The target is an acyl carrier protein from Actinomycetes, a member of a family of small proteins that hold growing acyl chains during biosynthesis.

Target sequence: MSETPWPAAFADILARHLPLAEGPVPGDAALSDLGLDSLGTVSLVMELEDSLDIAIPDELLVAETFHTAATLWAATSDLLARA

Its binding site was largely helical. L39, V42, V45, M46, L61 and V62 offered a nonpolar surface, accompanied by small polar residues such as S38 and by the acidic D37, E49, D50 and D58.

The starting design, a 92-residue minibinder, was the first reference: NRERRRRRRLRRLRIVIKIFAIGVVEELEEEGEEVDEDDEEFIRELLKEFLEEILKEFGSPDVRDLLDHKDEVHEAMDEVVEIVKENERRRR

Predicted structure:
Amino acid sequence: MSETPWPAAFADILARHLPLAEGPVPGDAALSDLGLDSLGTVSLVMELEDSLDIAIPDELLVAETFHTAATLWAATSDLLARA
Amino acid sequence: NRERRRRRRLRRLRIVIKIFAIGVVEELEEEGEEVDEDDEEFIRELLKEFLEEILKEFGSPDVRDLLDHKDEVHEAMDEVVEIVKENERRRR
């Protein structure tokens, strides 16, 4: 049973916005290479905030946050821990 | 209630402008260009088109309510331009 560093809810939300992904998303793969564009990023953020009940601060709405699954999880997990 | 909808609208606007600004900054970095007056007007038109695309994609009442509040949209356009200019200063 393979474990990802993030919960299934996060993985499910992320995968819905990566049309070019063909399986589990590697943590170091650039999300843009998996089909994430600006419109999809907006959709992803809105779904993450709604589903995980978090509010991503403006300081974290930067390019690095959306670079890979690992960077996105690092930002959202920190917010979940503080909520 | 109206205050909750206003806060949600403003939150969604901030998400949109920050993500749009990321895309603009990346495009300008690839071209090595600086933002001038003509570029600022172009960025405002792109943001308007991006907001219309979001309305078509999501169709949510919060997005429609956002487009009806023109003063907030205008402020968002100015904010995007300032984010882009700030990024240019940091590259130097």

Each variant was built on, and compared with, the best design so far, called the reference. All structures and binding outcomes here were predicted by computation, not measured.

## Variant 1

I15→K was paired with K70→R. In the binder's first helix, I15 had packed against target V42 and V45, while K70, in the fourth, had made no steady contact. The modelled interface deteriorated sharply. No reliable pose emerged, perhaps because lysine brought a charge onto nonpolar surface.

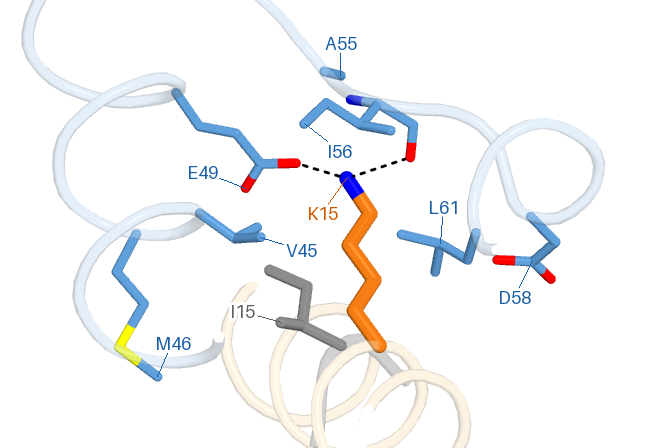
I15→K is shown near target V45 and L61, with the old side chain gray, the new one orange and target residues blue. Only one of the repeated predictions is pictured each time, with dashes for its possible hydrogen bonds; the text goes by what most predictions agree on, which may be fewer bonds.

## Variant 2

I15→K was tried again, now with H74→Y at a fourth-helix position that lacked steady target contact. This variant fell far short of the reference in silico. Again the binder could not be placed with confidence, making the shared lysine the likeliest cause.

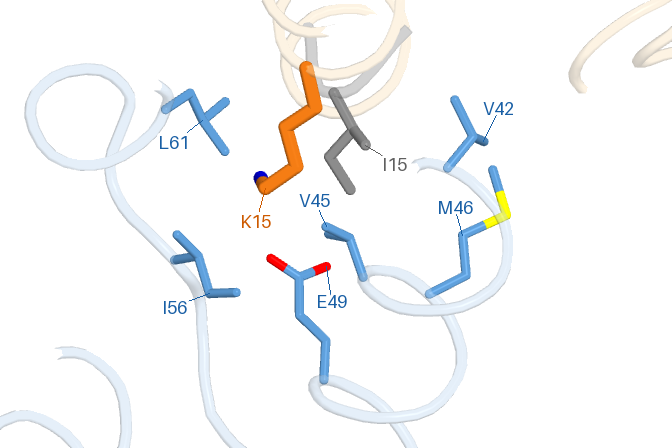
I15→K is shown beside target V42, V45 and M46.

## Variant 3

N1→S altered the binder's terminus and F20→L its first helix. Neither old residue had touched the target steadily. The modelled interface improved, and this variant became the reference.

S1 stayed clear, but L20 packed on target S38 and the pose shifted. Binder I15 reached target L61 and binder K70 reached L39, while F50 left the interface and R11 lost its salt bridge to target D58. The smaller leucine may have let the helix settle differently, although it was not tested alone.

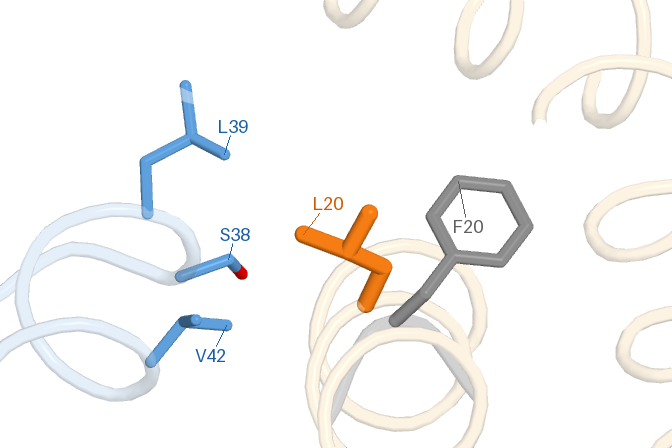
F20→L is shown with target S38, L39 and V42.

## Variant 4

Next came R11→H and F50→K. R11, in the first helix, had formed a salt bridge with target E49 and a hydrogen bond to the I56 backbone; F50, in the second, no longer had a steady contact. In silico, the pair underperformed badly.

H11 hydrogen-bonded to E49 and packed on target A55 and I56, but the pose moved and binder V16 and L20 lost their contacts. K50 made none. Either the lost salt bridge or disturbed packing within the binder could have contributed.

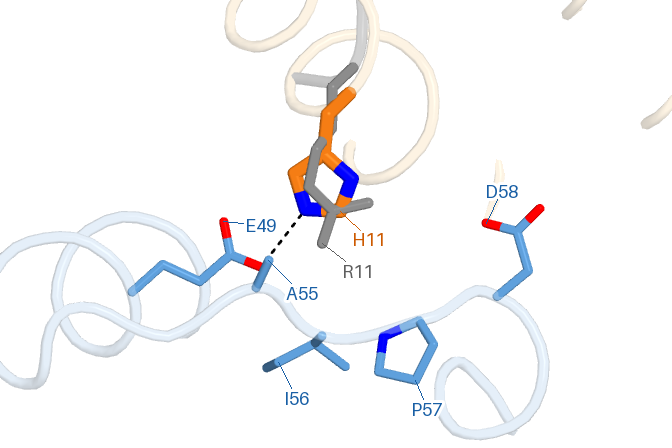
R11→H is shown near target E49, A55 and I56.

## Variant 5

I15→T and E26→S both lay in the first helix. I15 had rested on target V45 and L61, whereas E26 had only grazed A63. A large deterioration of the modelled interface followed. T15 kept L61 but lost V45, and S26 had no steady partner. Threonine was probably too small and polar to replace isoleucine.

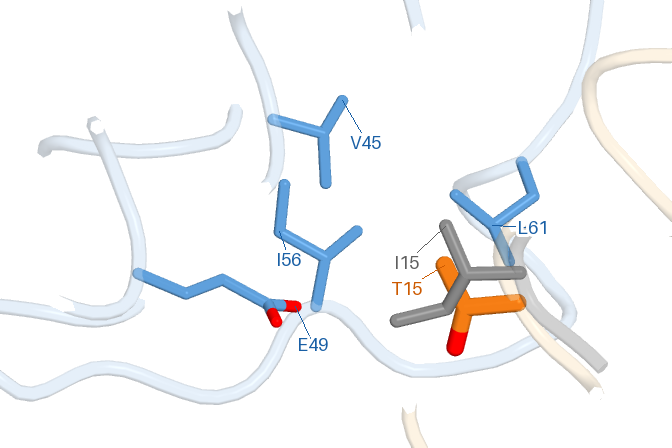
I15→T is shown with target V45 and L61.

## Variant 6

R11→K replaced the arginine that held target E49 and I56, and L67→F replaced a third-helix leucine lying on target L39, V42 and S43. The modelled interface was essentially unchanged, so the reference stayed. K11 merely brushed target A55, while F67 kept the leucine's partners. Arginine's bonds thus seemed dispensable here, unless phenylalanine offset their loss.

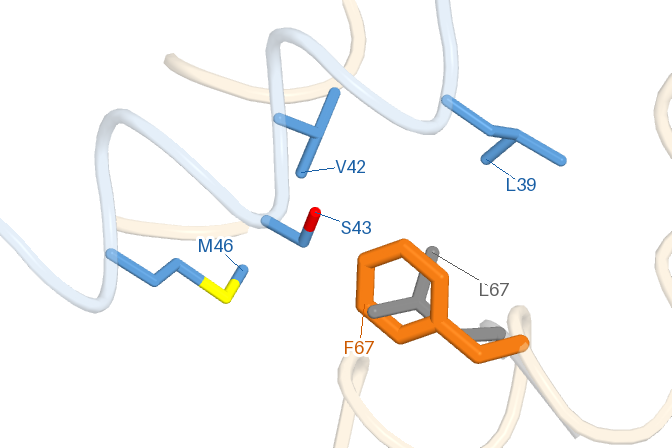
L67→F is shown against target L39, V42 and S43.

## Variant 7

R11→H was combined with E26→M, replacing the partner of target E49 and a residue at the fringe of A63. The variant underperformed in silico by a wide margin and yielded no dependable pose. Histidine had now featured in two setbacks, suggesting a poor fit, though never as the sole change.

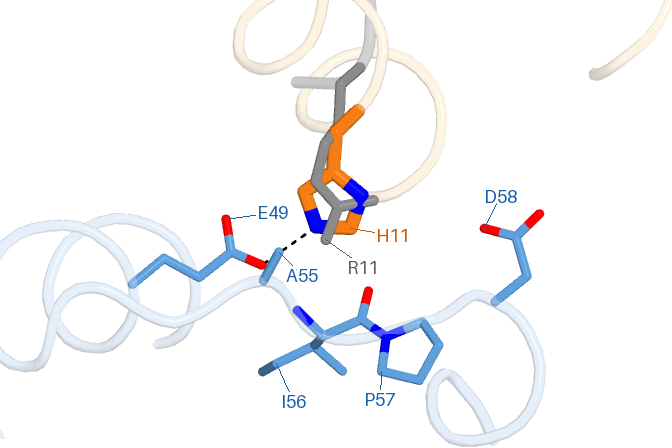
R11→H is shown near target E49, I56 and D58.

## Variant 8

The same positions, beside target E49 and A63, received R11→E and E26→S. The modelled interface deteriorated severely, with no trustworthy pose. Glutamate could have been repelled by target E49 and D58, but E26→S had also appeared in variant 5 and might have shared the responsibility.

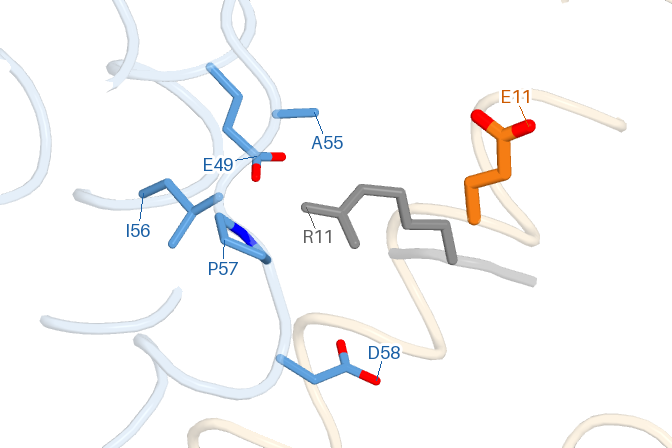
R11→E is shown near target E49 and D58.

## Variant 9

R11→G removed the side chain bonded to target E49 and I56, while I22→Y enlarged a first-helix residue that had packed on target V62 and A63. Together they underperformed the reference in silico.

G11 made no steady contact and Y22 retained only A63. New salt bridges from binder R12 to E49 and from R14 to D58 evidently did not compensate. Glycine may have loosened the helix, or tyrosine may have fitted poorly.

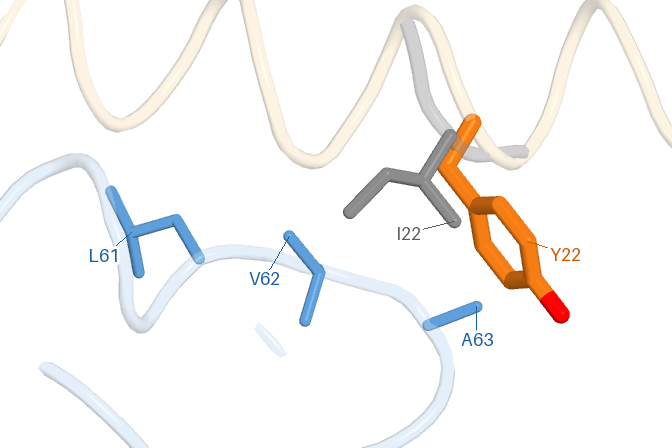
I22→Y is shown with target L61, V62 and A63.

## Variant 10

I15→N and I19→D changed neighbouring turns of the first helix. I15 had touched target V45 and L61, and I19 had covered S38, T41, V42 and V45. The result was a far poorer modelled interface, without a reliable pose. Burying an amide and a carboxylate on this largely nonpolar surface probably cost too much lost hydration.

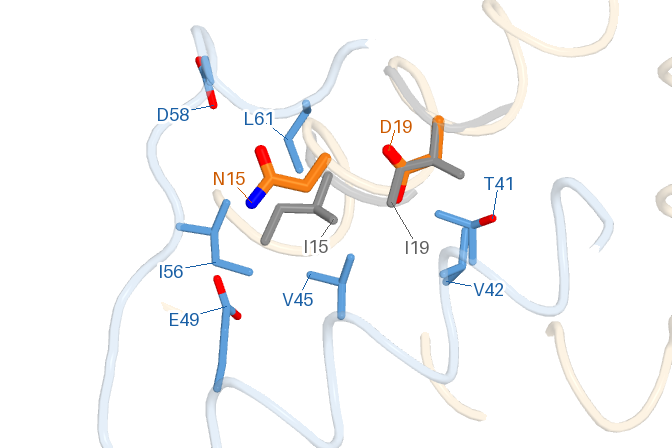
I15→N and I19→D are shown around target V42, V45 and L61.

## Variant 11

The same isoleucines, which met at target V45, underwent I15→F and I19→H. In silico, this variant trailed far behind the reference, and its placement was uncertain. Rigid rings may have fitted badly where branched chains had lain, though histidine's polarity alone could have been responsible.

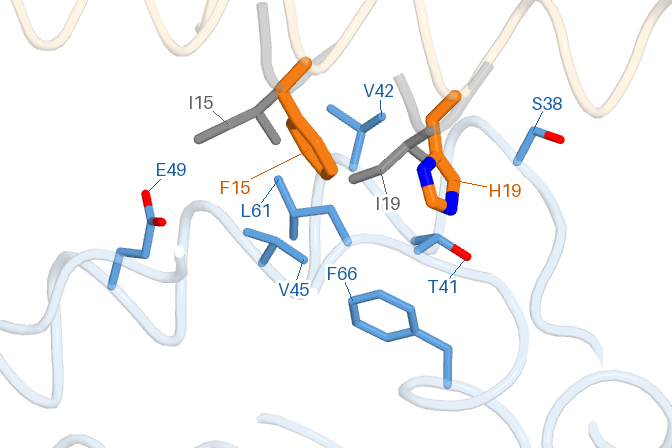
I15→F and I19→H are shown near target T41, V45 and L61.

## Variant 12

R11→N replaced the partner of target E49, and V73→T altered a fourth-helix residue resting on target L39. The modelled interface held level, and neither change was kept. T73, similar to valine in shape, still packed on L39. N11 had no steady contact, but binder R8 gained a hydrogen bond to the E49 backbone and a salt bridge to target D53, possibly compensating.

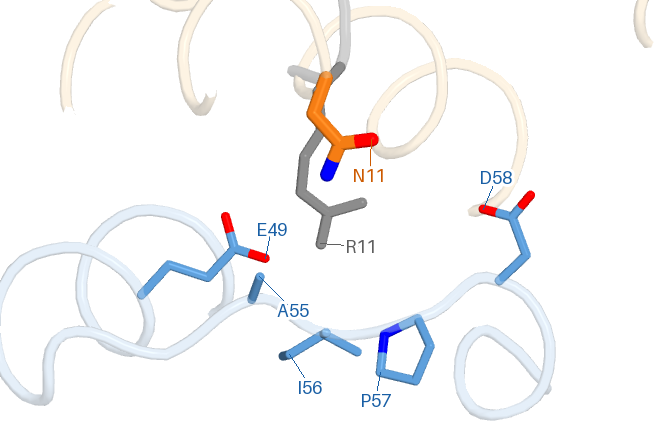
R11→N is shown near target E49 and I56.

## Variant 13

R11→Q was joined by L67→M, at the positions facing target E49 and I56, and L39, V42 and S43, respectively. Performance in silico matched the reference, which was retained. Q11 only skimmed target A55, and M67 kept L39 and S43 but lost V42. Binder R14 formed a salt bridge with target D58, again suggesting that nearby arginines could stand in for R11.

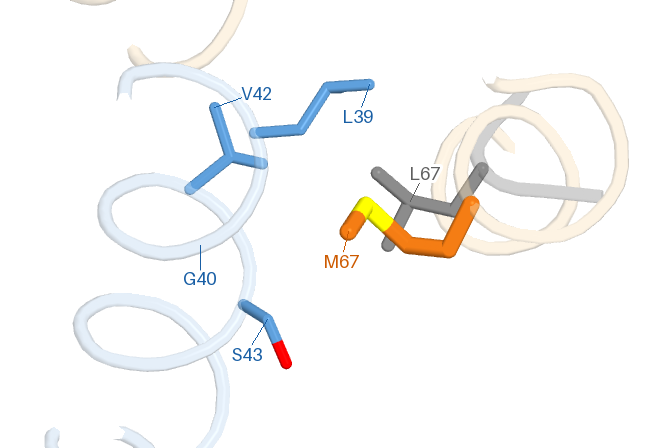
L67→M is shown with target L39, V42 and S43.

## Variant 14

K70→R and R89→E both lay in the fourth helix. K70 had packed on target L39, while R89 had lacked steady contact. The modelled interface improved greatly, giving a new reference.

R70 kept L39 and added a salt bridge to target D37. Binder R14 also paired with target D58 and I19 reached L61, although R12 lost its bridge to D50. Arginine's reach and broad charged tip plausibly explained the gain, but E89, still without contact, was not tested separately. In variant 1, any benefit of R70 may have been masked by K15 or the earlier pose.

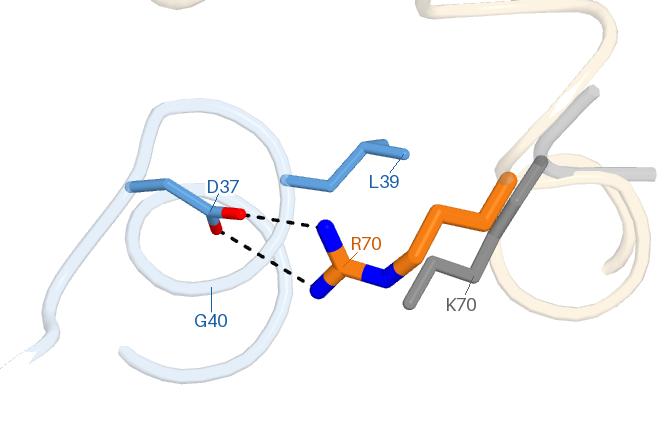
K70→R is shown beside target D37 and L39.

## Variant 15

R12→E reversed the charge of a first-helix residue packed on target M46, and N87→E changed a fourth-helix residue with no steady contact. This variant outperformed the reference in silico and replaced it. E12 still packed on M46 and E87 gained no partner, so the contacts did not explain the result. Reduced repulsion within the arginine-rich binder was one possibility.

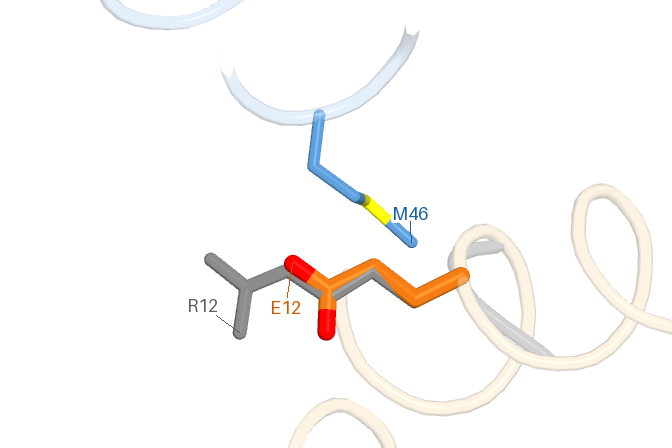
R12→E is shown with target M46.

## Variant 16

R70→W and M77→T changed the fourth helix, where R70 had engaged target D37 and L39, and M77 had rested on S38. The modelled interface deteriorated markedly.

W70 packed on S38 and L39 but could not form the salt bridge, and T77 made no steady contact. Binder V16, L20 and V73 also lost their partners. Missing charge, added bulk and the shorter side chain at 77 could each have mattered.

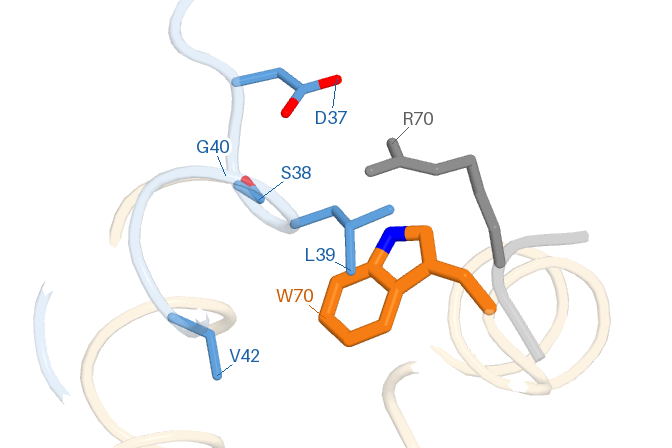
R70→W is shown near target D37, S38 and L39.

## Variant 17

I19→Q was paired with V73→L. I19 had packed on target T41, V42, V45 and L61, and V73 on L39. The variant underperformed heavily in silico.

L73 kept L39. Q19 retained T41 and V42 and made hydrogen bonds with S38 and the L61 backbone, but lost its packing on V45 and L61; binder V16 also left V42. The polar bonds probably failed to repay the lost nonpolar contact, though the larger L73 might have contributed.

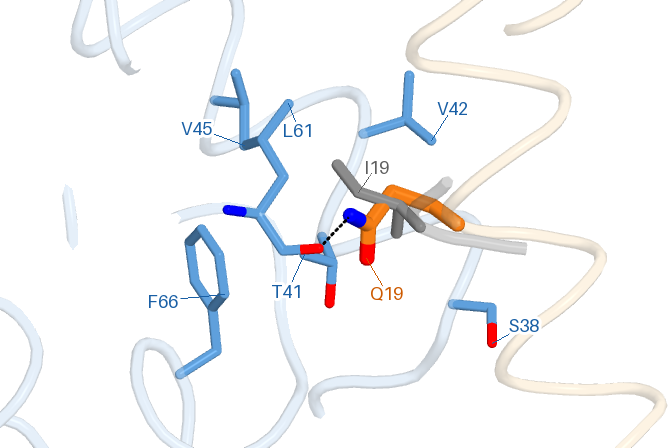
I19→Q is shown among target S38, V42, V45 and L61.

## What the target favors

Variant 15 was the best overall, carrying N1→S, R12→E, F20→L, K70→R, N87→E and R89→E. Its interface was confidently modelled, and it far outperformed the starting design in silico.

Final sequence: SRERRRRRRLRELRIVIKILAIGVVEELEEEGEEVDEDDEEFIRELLKEFLEEILKEFGSPDVRDLLDHRDEVHEAMDEVVEIVKEEEERRR

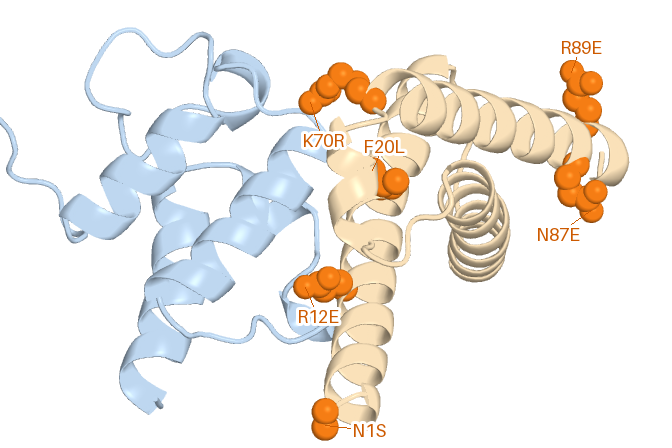
The final complex is shown with the target pale blue, the binder pale orange and the changed side chains as orange spheres.

The predictions favored branched, nonpolar side chains along the binder's first helix: I15 on target L61, V16 on V42, I19 across T41, V42, V45 and L61, L20 on S38, and I22 on V62, A63 and F66. Binder L67, V73 and M77 covered the region from target S38 to S43. Variants with phenylalanine or methionine at 67, or threonine at 73, were tolerated.

Around this core, the predictions favored arginines facing target acids, notably R70 at D37. Binder R14 at D58 and R64 at D50 completed the pattern but were never varied. R11 at E49 appeared replaceable by lysine, asparagine or glutamine.

The predictions argued against polar, charged or ring-bearing replacements at binder positions 15 and 19, against histidine, glutamate or glycine at 11, and against tryptophan at 70 combined with threonine at 77. Because changes always came in pairs, these preferences for individual positions remained inferences.